The target is a DUF59 domain-containing protein from Archaea.

Target sequence: MPMMTDLAEEVRKALAKLRNPVSNAPEIFLECDVVIEKMGENILHIILYARDPYSPKLLIYAEAAKRIASKTPGVAKVYVEVRNHFMAEQINLMLNG

Starting nanobody, numbered sequentially along the chain: QVQLQESGGGLVQAGGSLRLSCAASGGTARIYIMAWFRQAPGKAREFAAGILVRGGGTDYEDSVKGRFTISRDNAKNTMYLQMNSLKPEDTAVYYCAAATIDYDEDYDFGYAGYYWGKGTQVTVSS

Folding the sequences together gives this model.
């Protein structure tokens, strides 16, 4: 491979394709600071920092991130974590339980 | 559509207690957070207490921790706010809120938003 596939960058591109159908905005990036870390060869940890600590949509973004990243070629495992939200701990239990 | 009905507000002396109720009806299966917000005259609506429907985890604004207790009866789709050691600064309209999420089959998009009750007045006199 001329460049190793940067799985984090490929996942970021895939997440950017999730668009609000009215505004055509990449809503997850407008509503969250998104950090993608490699935890192993094909394992990603995605952290969503909510810009609105009371967002009603945070669970939608987290579940979409997990599903989209899991479908990205080369990704074997995805962990999604949310932060800076008043229900973050309980949302993380739902995501990983 | 979710509908929320608050009850239990009223006038109480400082140091007293009140218990608020919020009954949810309609499309309640999609509720994942229920919360109480409050709004004093001339102020923005602010979070007071919340509960995650699945698992029952709770959180509180710092100014009410130790005095307020949120709980939920899952069978009745009713949320409660026990308000103890009330202070004049707790005077506000208290709004029940429910955050809903509509998971479509692929989770590529969905609807989420708060539904709000009409509010119930709590007045704490010195």
């Amino acid at each position: 491979m001329p460049m190793m596939t940067d799985l984090a960058e490929e996942v970021r591109k895939a997440l950017a394709k999730l668009r609000n159908p009215v505004s055509n905005a990449p809503e997850i990036f407008l509503e969250c600071d998104v950090v993608i870390e490699k935890m192993g060869e094909n394992i990603l940890h995605i952290i969503l920092y909510a810009r609105d600590p009371y967002s009603p949509k945070l669970l939608i973004y987290a579940e979409a991130a997990k599903r989209i990243a899991s479908k990205t070629p080369g990704v074997a495992k995805v962990y999604v974590e949310v932060r800076n939200h008043f229900m973050a701990e309980q949302i993380n239990l739902m995501l990983n339980g | 559509q979710v509908q929320l009905q608050e009850s239990g507000g009223g006038l109480v002396q400082a140091g007293g207690s009140l218990r608020l109720s919020c009954a949810a009806s309609g499309g309640t299966a999609r509720i994942y957070i229920m919360a109480w917000f409050r709004q004093a005259p001339g102020k923005a609506r602010e979070f007071a207490a919340g509960i995650l429907v699945r698992g029952g985890g709770t959180d509180y604004e710092d100014s009410v921790k130790g005095r307020f207790t949120i709980s939920r009866d899952n069978a009745k789709n009713t949320m409660y706010l026990q308000m103890n050691s009330l202070k004049p600064e707790d005077t506000a309209v208290y709004y029940c809120a429910a955050a809903t999420i509509d998971y479509d089959e692929d989770y590529d998009f969905g609807y989420a938003g708060y539904y709000w009750g009409k509010g119930t007045q709590v007045t704490v006199s010195s």

Nothing here is measured in a lab: every structure is a prediction, and every effect is judged from the computed interface.

The first mutant has tyrosine in place of Gly57 in the nanobody's CDR2 loop and glycine in place of Tyr103 in CDR3. Gly57 only grazes the target's Met87 and Gln90, and Tyr103 its Glu63. The pair ranks worse, so the starting design remains the baseline. The calculation finds no reliable pose, leaving it unclear whether the added ring or the lost one is responsible.

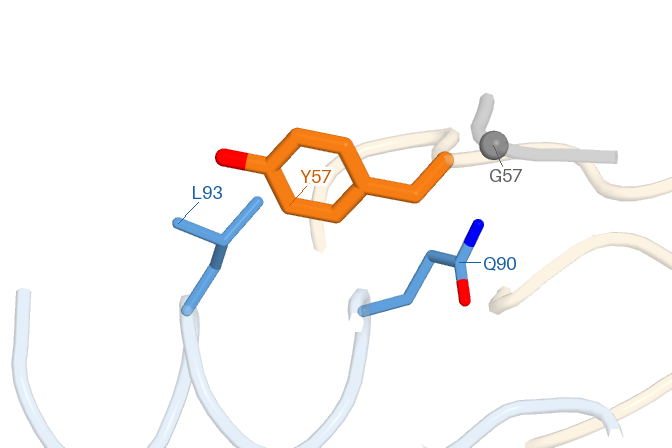
Tyrosine in place of Gly57 near the target's Gln90 and Leu93, with the old side chain gray, the new one orange and target residues blue. The close-ups each come from a single predicted structure, whose polar contacts are dashed; the text counts only contacts that most of the models share.

Next come lysine in place of Ile33 in CDR1 and arginine in place of Tyr114 in CDR3. Ile33 rests on the target's Phe86 and Met87, while Tyr114 lies against its Pro56 and hydrogen-bonds to its Tyr54 backbone. The calculation disfavors this mutant, and again no convincing pose emerges. Both swaps bring charge to largely nonpolar surfaces, where shedding water is probably costly.

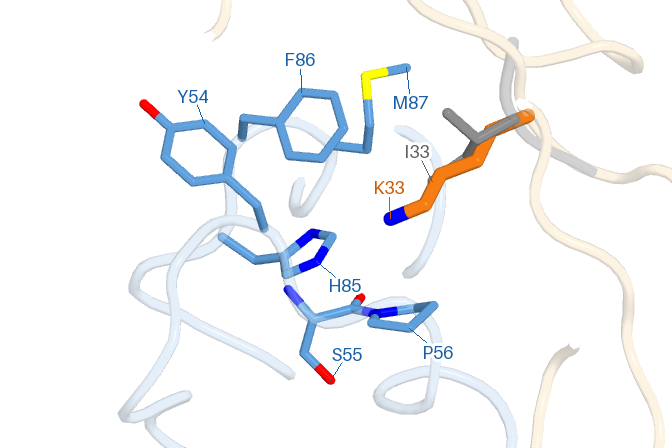
Lysine in place of Ile33, overlaid on the baseline pose beside the target's Tyr54, Pro56, Phe86 and Met87.

A single swap puts tyrosine in place of Gly113, a CDR3 residue that just brushes the target's Pro56. The modelled interaction gets much stronger, and this mutant becomes the baseline. The new ring makes no lasting contact with the target, but the nanobody's Tyr107 now meets the target's Asn20 and Pro21, hydrogen-bonding to the former. Replacing a flexible glycine may help hold the long loop in a useful shape.

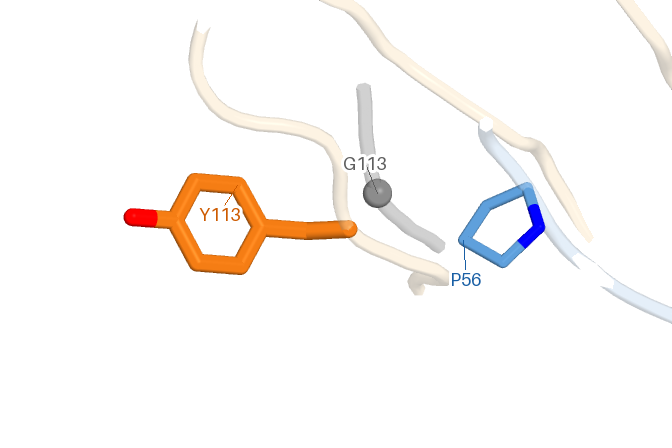
Tyrosine in place of Gly113, with the target's Pro56.

In CDR2, lysine goes in place of Arg54 and arginine in place of Gly57. Arg54 lightly touches the target's Glu63 and Met94, and Gly57 its Met87 and Gln90. This mutant ranks far worse. Arg57 reaches the target's Gln90 and Leu93, but Lys54 finds no steady partner, and CDR3 loses contacts with the target's Leu18, Asn20 and Ile28. The added bulk may shift the whole nanobody.

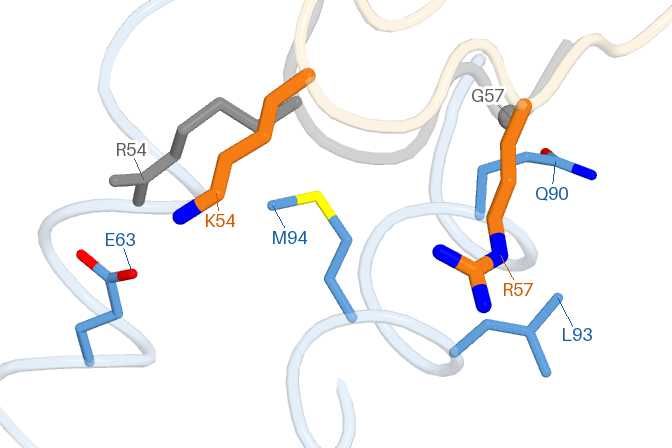
Arginine in place of Gly57 and lysine in place of Arg54, with the target's Glu63, Gln90, Leu93 and Met94.

Two CDR3 swaps follow: isoleucine in place of Ala99 and leucine in place of Phe109. Ala99 hardly reaches the target's Pro56, whereas Phe109 nestles among its Leu18, Glu27, Ile28, Ile60, Tyr61 and Ala64. The calculation favors the pair, and both join the baseline. Ile99 sits against Pro56, Leu109 keeps the old neighbors except Ala64, and the nanobody's Tyr103 gains a hydrogen bond to the target's Glu63. A snugger nonpolar fit is plausible, though neither swap can claim the credit alone.

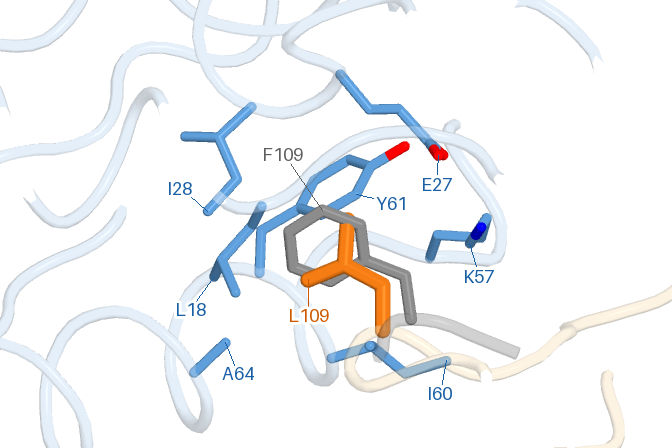
Leucine in place of Phe109 among the target's Leu18, Glu27, Ile28, Ile60, Tyr61 and Ala64.

Another mutant carries arginine in place of Tyr32 in CDR1 and aspartate in place of Tyr103. Tyr32 leans on the target's Leu59 and hydrogen-bonds to its Pro56 backbone, and Tyr103 bonds to its Glu63. The modelled interaction gets weaker. Arg32 merely skims Leu59, and Asp103 has no stable contact. Both hydrogen bonds are gone, and the aspartate may also be repelled by Glu63.

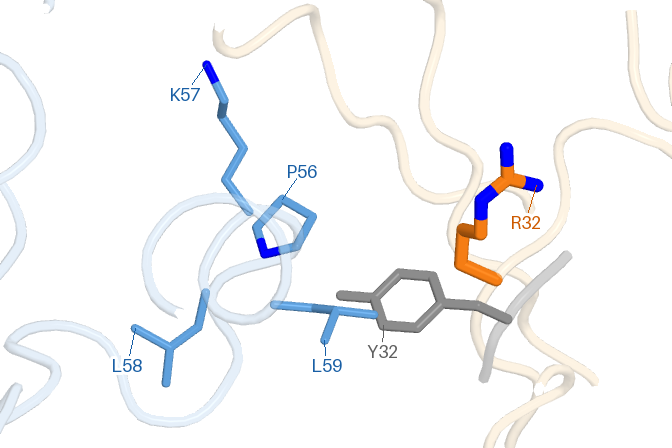
Arginine in place of Tyr32, near the target's Pro56 and Leu59.

Now tyrosine stands in place of the nanobody's Arg54, which lies on the target's Met94, and valine in place of Ile99, which lies on its Pro56. The result ranks far worse. With no trustworthy pose, the contacts cannot say whether the rigid ring or the shorter side chain is the problem.

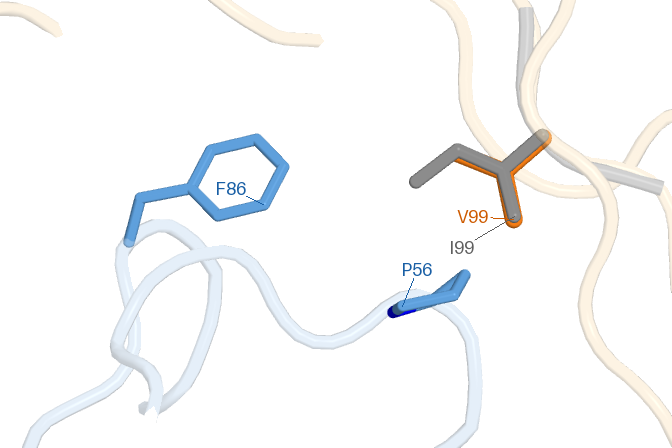
Valine in place of Ile99, overlaid on the baseline pose with the target's Pro56 and Phe86.

Tyrosine in place of Asp108 changes a CDR3 residue that touches the target's Leu18. The ranking hardly moves, and the baseline keeps aspartate. Tyr108 still meets Leu18 and adds a hydrogen bond, involving backbone, with the target's Arg67, while the nanobody's Ile101 picks up the target's Leu59. The position seems tolerant, and extra contacts do not guarantee a gain.

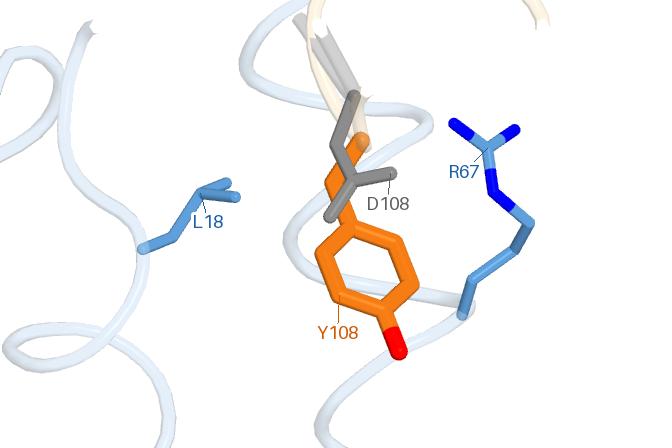
Tyrosine in place of Asp108, with the target's Leu18 and Arg67.

Leucine in place of Ile51 in CDR2 comes with asparagine in place of Tyr111 in CDR3. Both old residues are marginal, Ile51 grazing the target's Met87 and Tyr111 its Pro21 and Ile60. This mutant ranks better and takes over as the baseline. The new side chains remain marginal, but the nanobody's Tyr103 settles onto the target's Ile60, while Tyr107 lets go of the target's Asn20, Pro21 and Glu27. CDR3 may be seated better, though the contacts give no clear explanation.

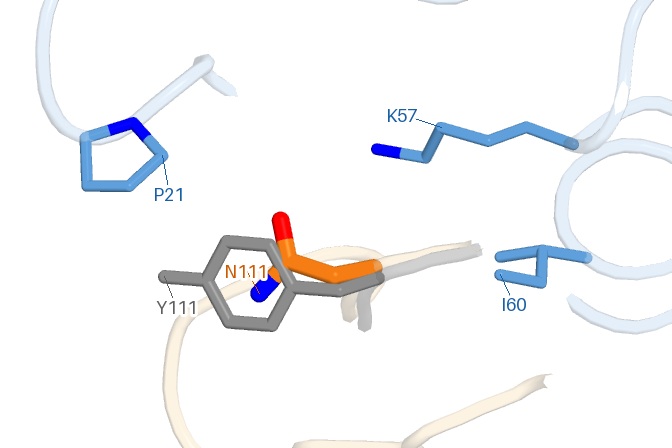
Asparagine in place of Tyr111, near the target's Pro21, Lys57 and Ile60.

Back in CDR2, phenylalanine goes in place of Leu52, which rests on the target's Gln90 and Met94, and asparagine in place of Gly57, which skims its Met87 and Gln90. The calculation strongly disfavors the combination. Locally it looks attractive, as Phe52 also reaches the target's Met87 and Ile91, and Asn57 hydrogen-bonds to Gln90. But the nanobody's Ile33 leaves the target's Phe86, and Tyr103 leaves its Ile60. A bulkier CDR2 may pry other parts of the interface apart.

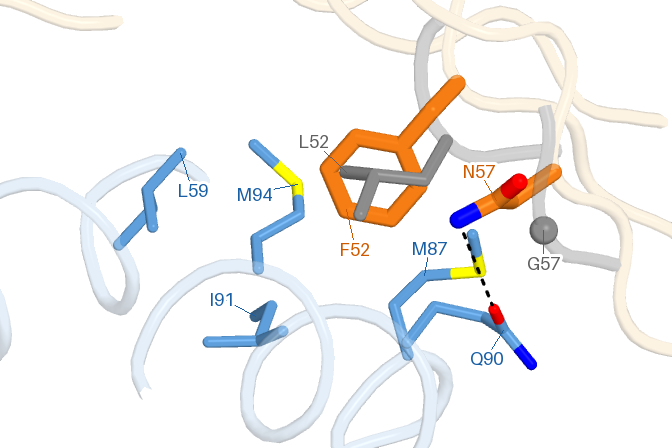
Phenylalanine in place of Leu52 and asparagine in place of Gly57, with the target's Met87, Gln90, Ile91 and Met94.

Asparagine in place of Leu52, on its own, alters the same contact with the target's Gln90 and Met94. The modelled interaction gets much weaker. Asn52 keeps only Met94, which the nanobody's Tyr32 now touches too. Meanwhile Ile33 loses the target's Phe86, and the framework residue Phe47 loses the target's Tyr54. Asparagine is close to leucine in size but polar, so this site probably needs a nonpolar side chain as well as a suitable shape.

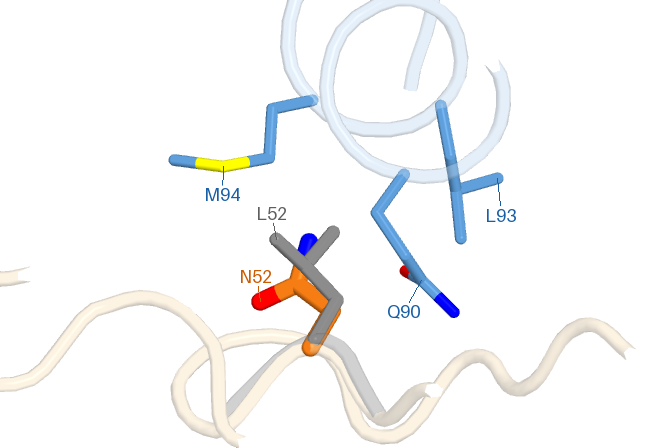
Asparagine in place of Leu52, with the baseline overlaid on the new pose near the target's Gln90, Leu93 and Met94.

Neighboring CDR3 residues change together, with leucine in place of Tyr113 and phenylalanine in place of Tyr114. Tyr113 only brushes the target's Pro56, while Tyr114 presses on its Tyr54 and Pro56 and bonds to the Tyr54 backbone. The mutant ranks worse. Leu113 stays peripheral, and Phe114 sits against the target's Tyr54 and Phe86 without the hydrogen bond. The nanobody's Tyr103 also loses the target's Ile60 and Glu63. The missing hydroxyl at 114 is a likely cause, though the swap at 113 may contribute.

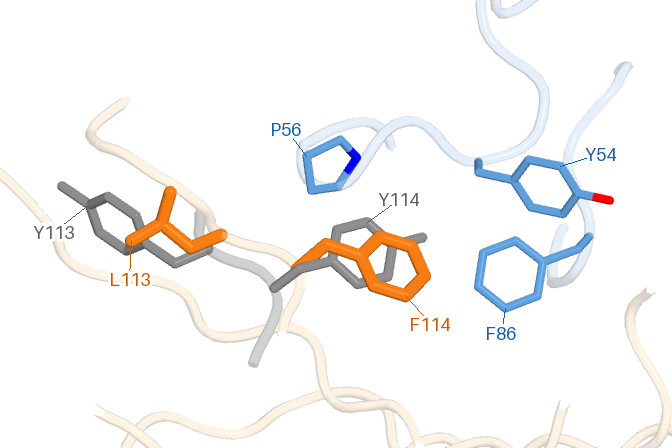
Phenylalanine in place of Tyr114 and leucine in place of Tyr113, with the target's Tyr54, Pro56 and Phe86.

Also in CDR3, glutamine goes in place of Leu109 and valine in place of Ala112. Leu109 fills the patch around the target's Leu18, Ile28, Ile60 and Tyr61, and Ala112 tucks against its Pro56 and Lys57. This pair is heavily disfavored, and no dependable pose is found. A polar amide in a greasy pocket could explain it, as could a branched side chain in a tight space.

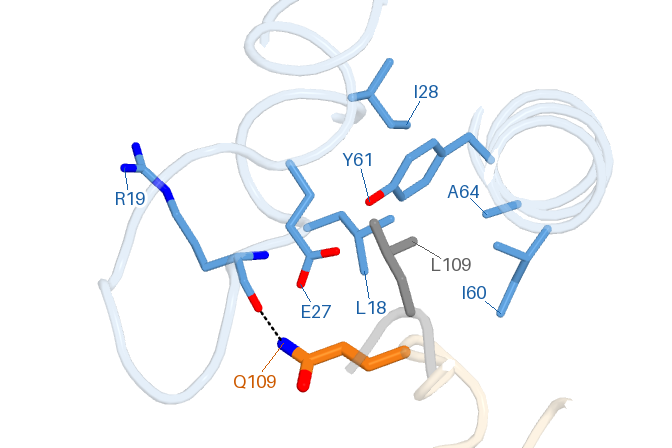
Glutamine in place of Leu109 among the target's Leu18, Glu27, Ile28, Ile60 and Tyr61.

With valine in place of Arg54, the nanobody trades away the long side chain that lies on the target's Met94. The calculation shows essentially no preference, and the baseline stands. Val54 makes no steady contact and Phe47 leaves the target's Tyr54, while Tyr107 gains the target's Arg19, Asn20 and Pro21. Arginine's length and charge appear dispensable here.

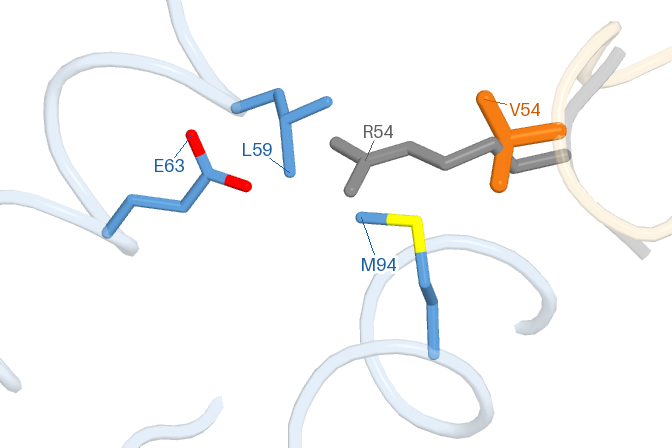
Valine in place of Arg54, with the target's Leu59, Glu63 and Met94.

Serine in place of Tyr114 is a lone swap at the nanobody residue that covers the target's Tyr54 and Pro56 and bonds to the Tyr54 backbone. It ranks far worse. Ser114 scarcely reaches Pro56, the hydrogen bond disappears, and the nanobody's Phe47 and Tyr103 lose the target's Tyr54 and Ile60, respectively. A hydroxyl alone seems insufficient without the ring that positions it and supplies the packing.

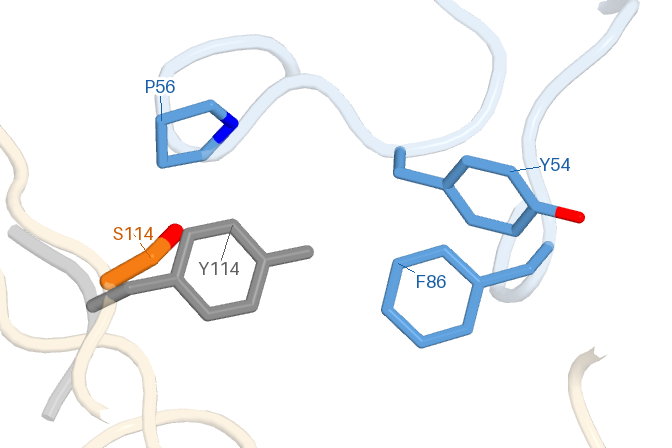
Serine in place of Tyr114, with the target's Tyr54, Pro56 and Phe86.

Leucine then appears both in place of Ile33, which rests on the target's Phe86 and Met87, and in place of Tyr114, which rests on its Tyr54 and Pro56. The modelled interaction weakens sharply. Leu33 keeps both partners, but Leu114 only grazes Pro56, and Phe47 and Tyr103 lose the same contacts as with serine. That resemblance points toward position 114, although an effect at 33 cannot be excluded.

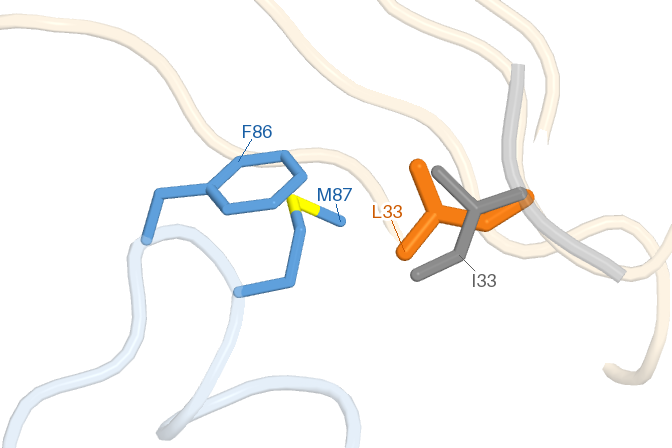
Leucine in place of Ile33, with the target's Phe86 and Met87.

Leucine in place of Gly57 is paired with phenylalanine in place of Ile101 in CDR3. Gly57 brushes the target's Met87 and Gln90, and Ile101 spans its Leu59 and Ile60. The mutant ranks worse. Leu57 gains a hold on Gln90, but Phe101 keeps only Ile60, and the nanobody's Tyr103 loses the target's Ile60 and Glu63. Either larger side chain might disturb the fit along this helix.

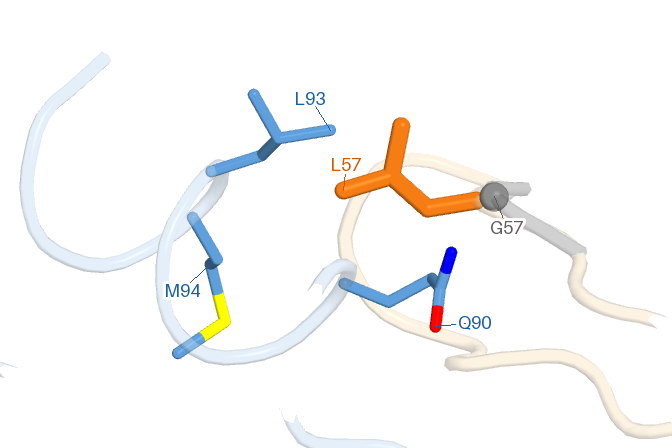
Leucine in place of Gly57, with the target's Gln90, Leu93 and Met94.

Valine in place of Tyr103 comes with isoleucine in place of Tyr114. Tyr103 lies on the target's Ile60 and bonds to its Glu63, while Tyr114 holds its Tyr54 and Pro56. The calculation disfavors this by a wide margin. Val103 has no lasting contact, and Ile114 just skims Pro56. These short, branched side chains probably lack tyrosine's reach, and neither can make its hydrogen bond.

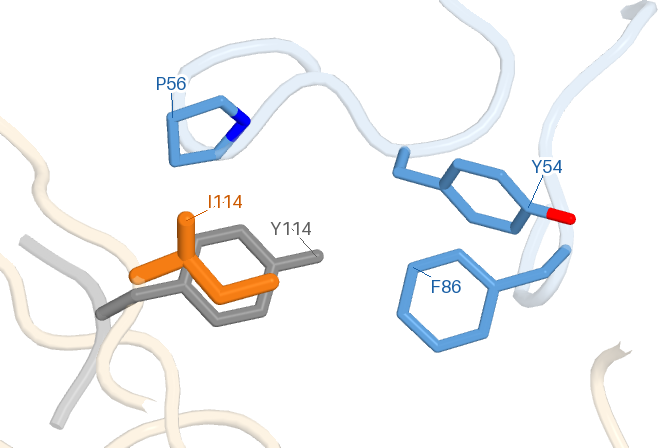
Isoleucine in place of Tyr114, with the target's Tyr54, Pro56 and Phe86.

The best design overall is the standing baseline, which carries Leu51, Ile99, Leu109, Asn111 and Tyr113. It ranks far better than the start and has a confidently predicted interface.

Final sequence: QVQLQESGGGLVQAGGSLRLSCAASGGTARIYIMAWFRQAPGKAREFAAGLLVRGGGTDYEDSVKGRFTISRDNAKNTMYLQMNSLKPEDTAVYYCAAITIDYDEDYDLGNAYYYWGKGTQVTVSS

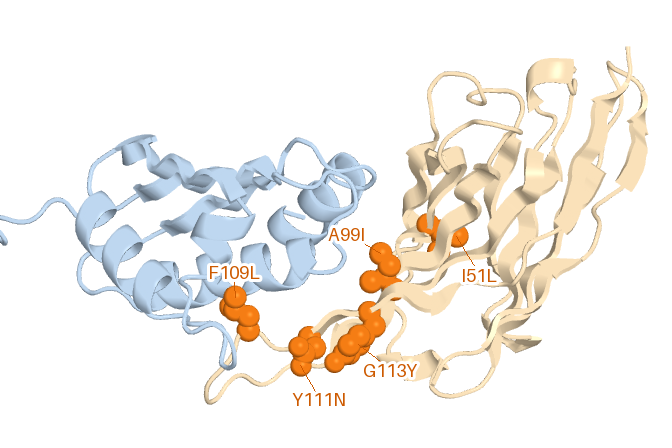
The whole final complex, with the target pale blue, the nanobody pale orange and side chains that differ from the start as orange spheres.

Against this target, the predictions favor nonpolar packing backed by well-placed tyrosine hydrogen bonds. Around the target's Tyr54 and Pro56, the nanobody does best with Tyr114, which supplies both a ring and a hydroxyl, alongside Tyr32, Ile99 and the small Ala112. The target's Phe86, Met87, Gln90 and Met94 suit medium-sized nonpolar side chains, here Ile33 and Leu52. Its Leu59, Ile60 and Glu63 are met by Ile101 and Tyr103, and its pocket around Leu18, Ile28 and Tyr61 takes a hydrophobic residue such as Leu109. Tyrosine is much preferred to glycine at nanobody position 113, probably for loop shape, while positions 54 and 108 allow some variation.

The predictions argue against polar or charged swaps at the nonpolar contacts and against giving up Tyr114. Mutants that enlarge Gly57 or replace Tyr103 also consistently rank worse, though each carries a second swap. A new local contact is a poor guide on its own, since the favored designs are those that keep all these patches engaged together.